# Reading a minibinder interface on human Hikeshi

The target, human protein Hikeshi (HIKESHI): MFGCLVAGRLVQTAAQQVAEDKFVFDLPDYESINHVVVFMLGTIPFPEGMGGSVYFSYPDSNGMPVWQLLGFVTNGKPSAIFKISGLKSGEGSQHPFGAMNIVRTPSVAQIGISVELLDSMAQQTPVGNAAVSSVDSFTQFTQKMLDNFYNFASSFAVSQAQMTPSPSEMFIPANVVLKWYENFQRRLAQNPLFW

The starting minibinder, 83 residues long: SVEELAEEIRLALEYVQRIYERAKKLLEQGDVEKALRRLQLAYKWAKIALYRAQELGLTELIEEAQELIQQIEELMEKIRESQ

Predicted complex (target, then binder):
Amino acid sequence: MFGCLVAGRLVQTAAQQVAEDKFVFDLPDYESINHVVVFMLGTIPFPEGMGGSVYFSYPDSNGMPVWQLLGFVTNGKPSAIFKISGLKSGEGSQHPFGAMNIVRTPSVAQIGISVELLDSMAQQTPVGNAAVSSVDSFTQFTQKMLDNFYNFASSFAVSQAQMTPSPSEMFIPANVVLKWYENFQRRLAQNPLFW
Amino acid sequence: SVEELAEEIRLALEYVQRIYERAKKLLEQGDVEKALRRLQLAYKWAKIALYRAQELGLTELIEEAQELIQQIEELMEKIRESQ
């Protein structure tokens, strides 16, 4: 049904069902997160005439959740990128997660998805800075992921003198990782929708 | 992969099962309207899950979806007969 992706982290695909029509993903260490991708996995769509309102929640100074409407996902627009870096002290939105008593650690936020009628969603107004151009934001998100992958992989490079050959082991020269990284960056710069 | 698609269908059926159990509890409390709305949502998703399981030939998930649909239909019929 739903997916949630943050750069440098594993994709989450098993939302916690907190009500019959409400689903959440936990975001630990949310203060380091600038953008989040919310999407439909594609096998199980929304029922006809329905869609998802997407919220961001963080704990206030008292540990109480503050919910903000980020935007929407639908069968016609099954993915969206949301900027959350500017939302950590904003005003709460009207939201359907109200009576849920969710205890939070100070560093854990949530993405909430409320399954609603499309007509009800059309009357809602997202917070002003959450929506981003999908092309520019996707390119920036992808670049950060590629940088993270390259830095990680490079930290495990070994010199030729340190290699211990084994008939069952195969090795990749570290410059192959660099060549891949450079090629991928070039392809994304030419066509951010290459994926 | 077929395994990833199957896992998505399985997760959807788990959500439907929880909606069904919640609807049963609401009926025990006498809240027929809320129970019926939950059953209608559960029914829609269970039918979608069945259709997708059938397209992929996932026999175990087909059987699970059919059983759950039957349970939902029986409970909705009981509500209609008691009204």

The site consists mostly of loops. Target residues M1, F23, P47 and V115 form a nonpolar patch that meets binder W45, with binder Y15 alongside. To one side, the target loop from L41 to P47 offers backbone hydrogen bonds to binder E8, W45 and R52. To the other lie the target's acidic E20 and D21. Binder helices 1 and 2 supply the contacts.

All structures and effects here come from computation, not from experiment. Each variant is made from, and compared with, the best design so far, called the template.

## Around the target's T43 loop

The first variant is I48G + R52E, both in helix 2. Binder I48 rests against target I44 and P45, while binder R52 lies against target T43 and hydrogen-bonds to its backbone. The pair is predicted to weaken binding greatly. The binder can no longer be placed reliably, so its new contacts cannot be trusted. Glycine probably removes nonpolar contact and loosens the helix, and glutamate cannot replace arginine as a hydrogen-bond donor.

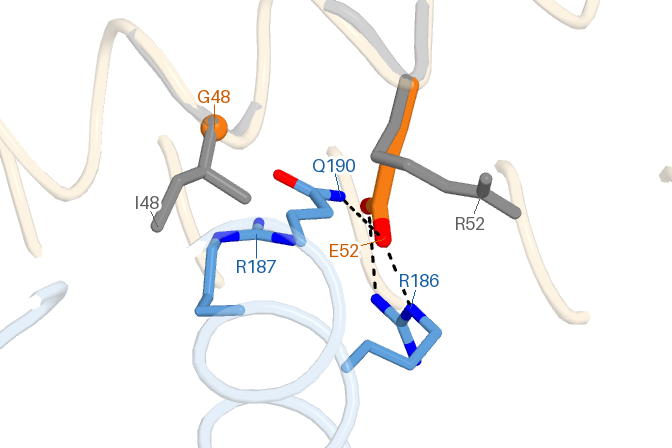
R52E and I48G with target R186, R187 and Q190, the old binder laid onto the new pose; old side chains are gray, new ones orange and target residues blue. The close-ups each come from a single predicted structure, whose polar contacts are dashed; the text counts only contacts that most of the models share.

Next comes E8F + I48V. Binder E8, in helix 1, hydrogen-bonds to the backbone of target M1, T43 and I44 and to the T43 side chain; binder I48 covers target I44 and P45. This variant is expected to hurt badly, and no dependable binding mode emerges. Phenylalanine cannot make those hydrogen bonds, a plausible cause, although the shorter valine may contribute.

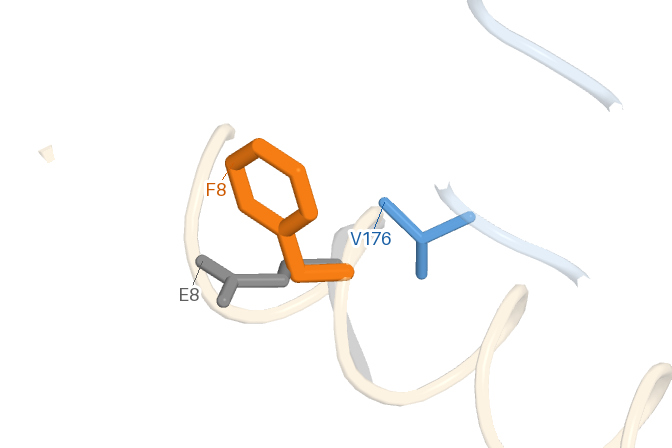
E8F with target V176, the old binder overlaid on the new pose.

## Positions beside the interface

Y51L replaces a helix 2 tyrosine that has no lasting contact with the target. Binding is predicted to weaken slightly, so the starting design remains the template. Leucine makes no lasting contact either, leaving the small loss unexplained.

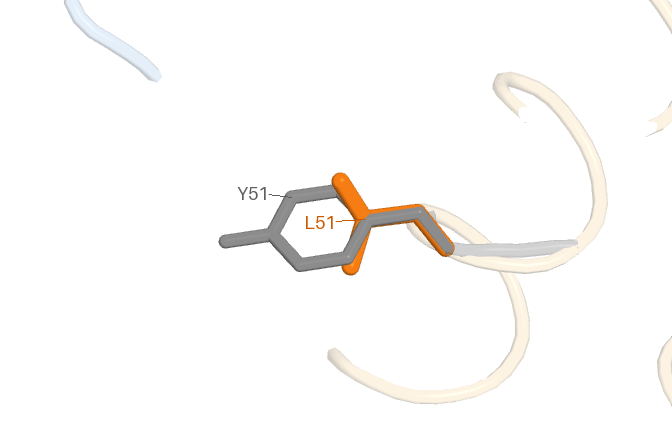
Y51L, the old binder overlaid on the new pose, with no target residue near enough to draw.

E14Q + Y51E changes the same tyrosine together with a helix 1 glutamate, also clear of the target. The combination is predicted to strengthen binding and becomes the template. Neither new side chain engages the target, so any effect is presumably indirect, perhaps through charge or helix stability.

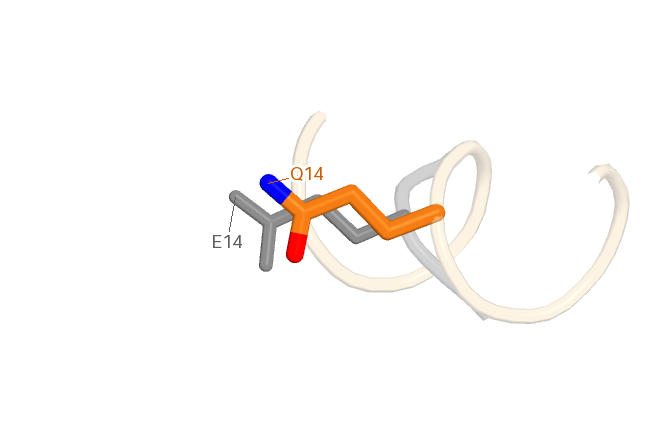
E14Q, with no target residue near enough to draw.

Q14E alone returns the noncontacting glutamine to glutamate. Predicted binding is essentially unchanged, and the template keeps Q14. The restored glutamate also stays off the target. Since this variant differs from the start only by Y51E, that edit appears to account for the preceding gain.

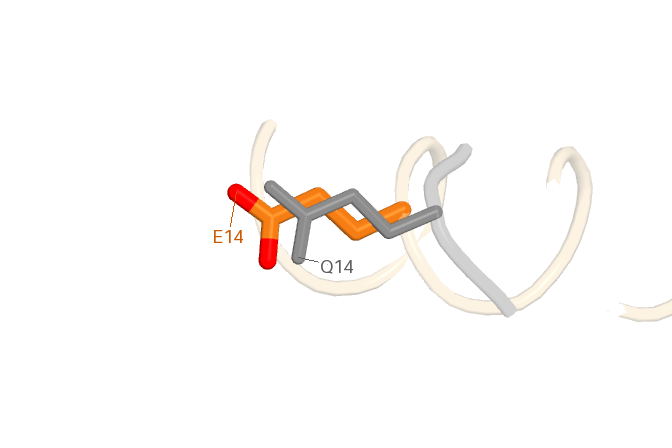
Q14E, with no target residue within drawing range.

## Across the face of both helices

Y15N + I19H + A49I + R52L spans the interface. Binder Y15 sits against target M1, Q17 and F23 and hydrogen-bonds to the backbone of target A15. Binder I19 meets target E20, binder A49 grazes target I44, and binder R52 bonds to the target T43 backbone. Together the edits are expected to hurt severely. The resulting placement is uncertain. Losing an aromatic ring and backbone hydrogen bonds could explain this, but no single edit can be blamed.

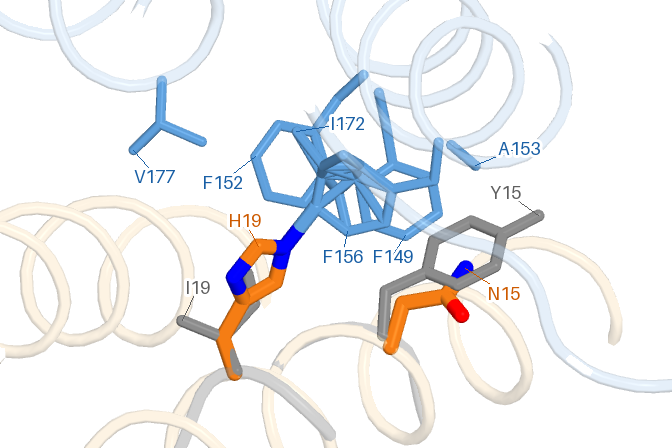
Y15N and I19H with target F149, F152, A153, F156, I172 and V177, the old binder overlaid on the new pose.

In Q14E + R37M, neither old residue holds a persistent target contact; R37 belongs to helix 2. The variant is predicted to weaken binding and is set aside. Binder E14 now brushes target Q17, while M37 remains out of contact. Because Q14E alone is neutral, R37M is the likelier cause. One possibility is that the arginine attracts the target's acidic edge from a distance.

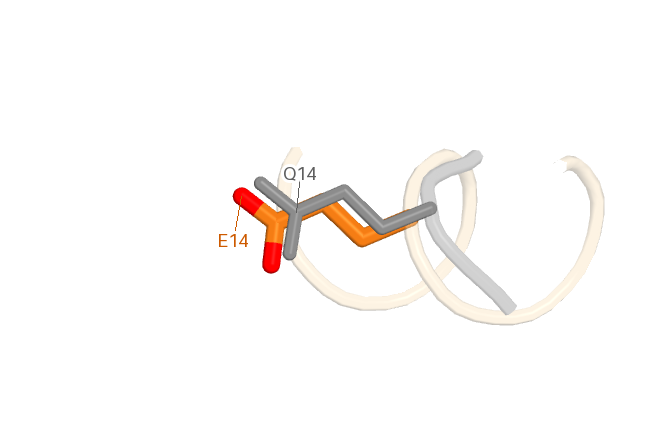
The Q14E edit, with no target residue close enough to show.

The next variant is L11R + Q14E + R22H + R38A. In helix 1, L11 leans on target A14, Q14 is free of the target, and R22 just reaches target E20. In helix 2, R38 forms a salt bridge with that same E20. The set is predicted to strengthen binding greatly, and all four edits enter the template.

Binder R11 keeps the contact with target A14 and adds a hydrogen bond to the backbone of target T13. Binder H22 and A38 only skim target E20, and binder E14 has no regular partner. Arginine's long stem and donor tip may suit this exposed backbone, though its contribution is not isolated. Notice that a design can improve overall while giving up a salt bridge.

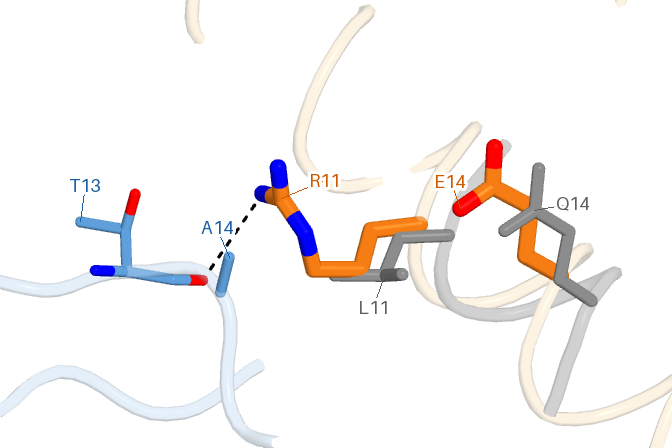
L11R and Q14E with target T13 and A14.

## The nonpolar patch and the acidic edge

A12G + H22R alters two helix 1 residues: A12 nestles against target M1 and I44, and H22 lightly touches target E20. The edits are expected to hurt slightly and are not kept. G12 scarcely reaches the alanine's partners, while R22 remains marginal. Binder E8 also loses close packing with target M1 and I44, as does binder R52 with target I44. The alanine methyl group may help seat this whole region.

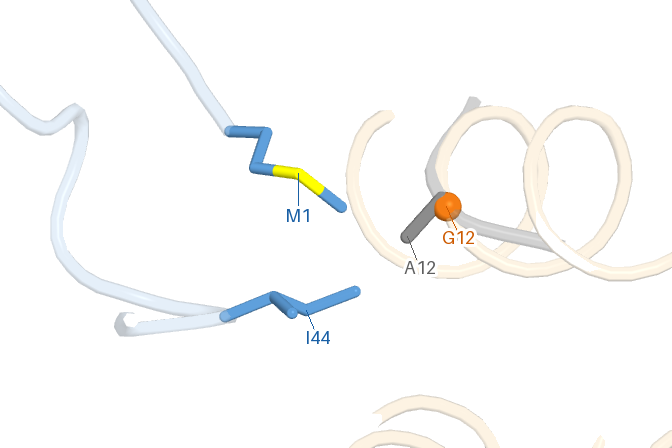
A12G with target M1 and I44.

H22R + K44I pairs the same histidine edit with a change to helix 2, where K44 lies against target P47. The prediction is weaker binding, so the template stands. The new isoleucine still meets target P47, but binder R22 has no stable contact. Binder L41 gains contact with target E20, and binder R52 loses its contact with target I44. A branched side chain may shift the helix a little, although the two edits are not separated.

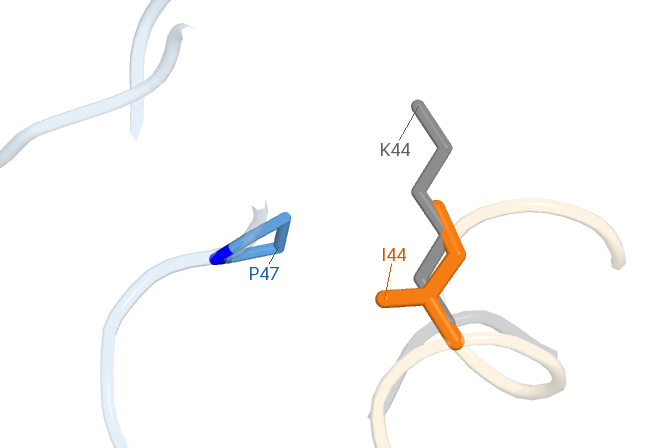
K44I with target P47.

H22R + K34E again replaces the histidine near target E20, now along with a helix 2 lysine that has no regular target partner. It is expected neither to help nor to hurt, and is not carried forward. Binder R22 forms a salt bridge with target E20, which binder L41 also contacts; E34 stays clear. An exposed salt bridge may bring little because water competes for both charges, or K34E may offset a gain.

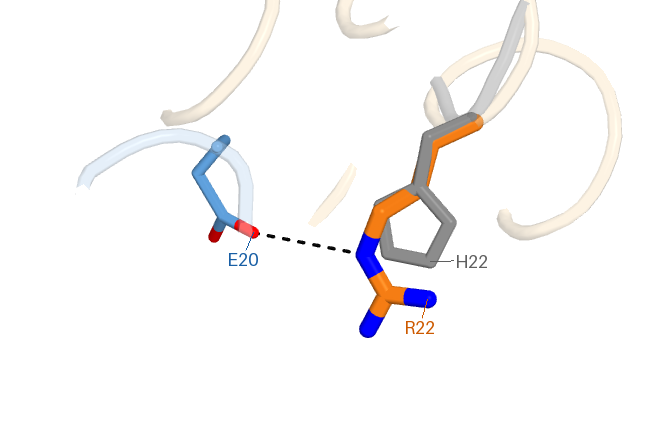
H22R with target E20.

## Along helix 1

L5R + E14R + L26R introduces three arginines. Binder L5 grazes target T43, whereas E14 and L26 have no sustained contact. This variant is predicted to strengthen binding and becomes the template. R5 still only grazes target T43, and R14 stays free. R26 forms a salt bridge with target E20, against which binder H22 now settles. These contacts may help, as may the added positive charge, but the edits share the credit.

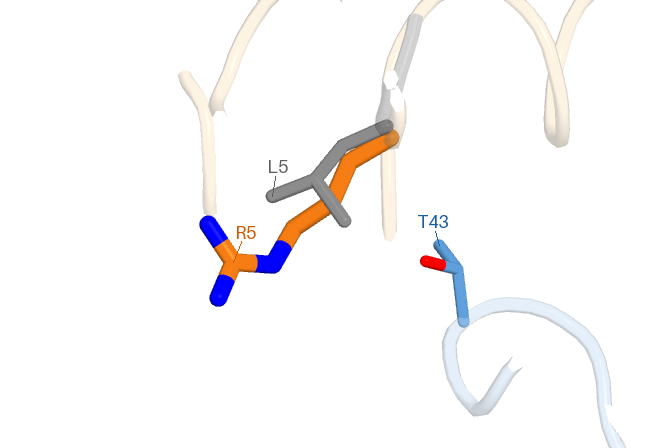
L5R with target T43.

R5N + I19R + R26K changes the arginine near target T43, the isoleucine lying on target E20 and the arginine paired with E20. A large weakening of binding is predicted, and the template is retained. Binder N5 hydrogen-bonds to target T43, and R19 spreads over target Q17, A19 and E20, but K26 does not keep the salt bridge.

Elsewhere, binder R37 pairs with target E20 and D21 while approaching the like-charged target K22. Binder R11 loses its bond to target T13, and binder H22 and A38 lose their packing against target E20. The bulky R19 may rearrange this edge, creating contacts worth less than those displaced.

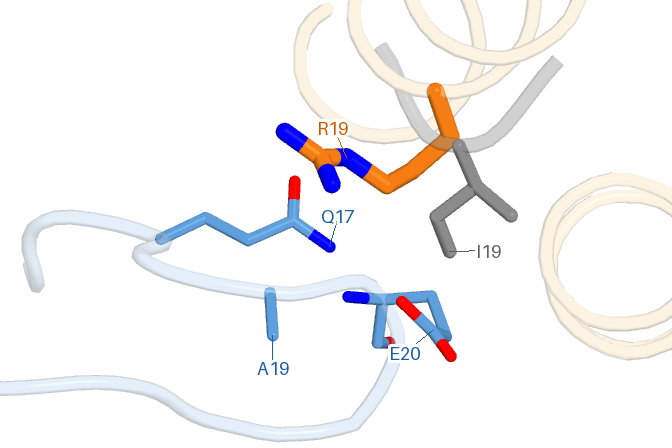
I19R with target Q17, A19 and E20.

## The center of the interface

A12R + W45M edits both helices. Binder A12 fits against target M1 and I44. Binder W45 contacts target M1, F23, P47 and V115 and hydrogen-bonds to the backbone of target P45. These edits are expected to hurt greatly, and the model yields no trustworthy arrangement. Arginine probably crowds the alanine's space, while methionine lacks tryptophan's broad ring and donor nitrogen. Either could be responsible.

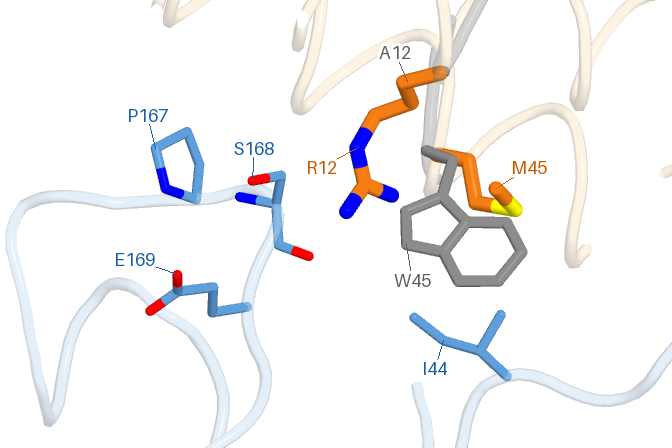
W45M and A12R with target I44, P167, S168 and E169, the old binder overlaid on the new pose.

## The whole interface

The best design carries L5R + L11R + E14R + R22H + L26R + R38A + Y51E. Its interface is confidently modelled, and it is predicted to bind far more strongly than the start.

Its sequence: SVEERAEEIRRALRYVQRIYEHAKKRLEQGDVEKALRALQLAYKWAKIALERAQELGLTELIEEAQELIQQIEELMEKIRESQ

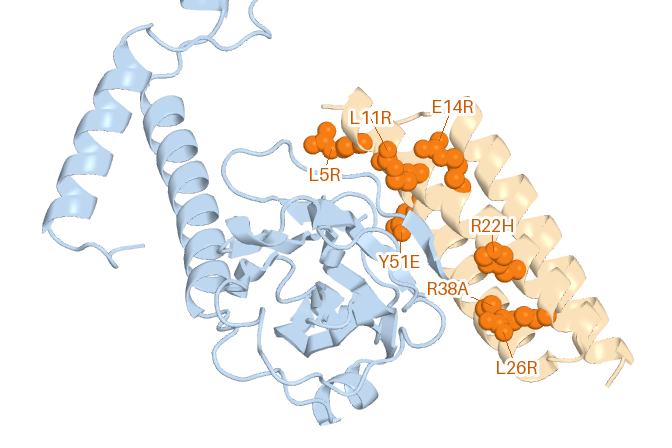
The final complex, with the target pale blue, the binder pale orange and side chains that differ from the start as orange spheres.

The predictions favor a binder with aromatic Y15 and W45 on the nonpolar patch, each also bonding to target backbone. Along the target's T43 loop, they favor the acceptor E8, small A12, nonpolar I48 and the donor R52. These preferences rest on contacts and combined edits, so their individual weights are uncertain.

At the rim, the favored combination has binder R11 reaching the target T13 backbone, binder K44 on target P47, and binder I19, H22, R26 and A38 around target E20. Glutamate at binder position 51 and arginine at 37 also appear useful without direct contact.

The predictions argue against stripping central side chains, removing partners for the target's backbone, or placing bulky charges at binder positions 12 and 19. An extra salt bridge to target E20 does not by itself guarantee better predicted binding.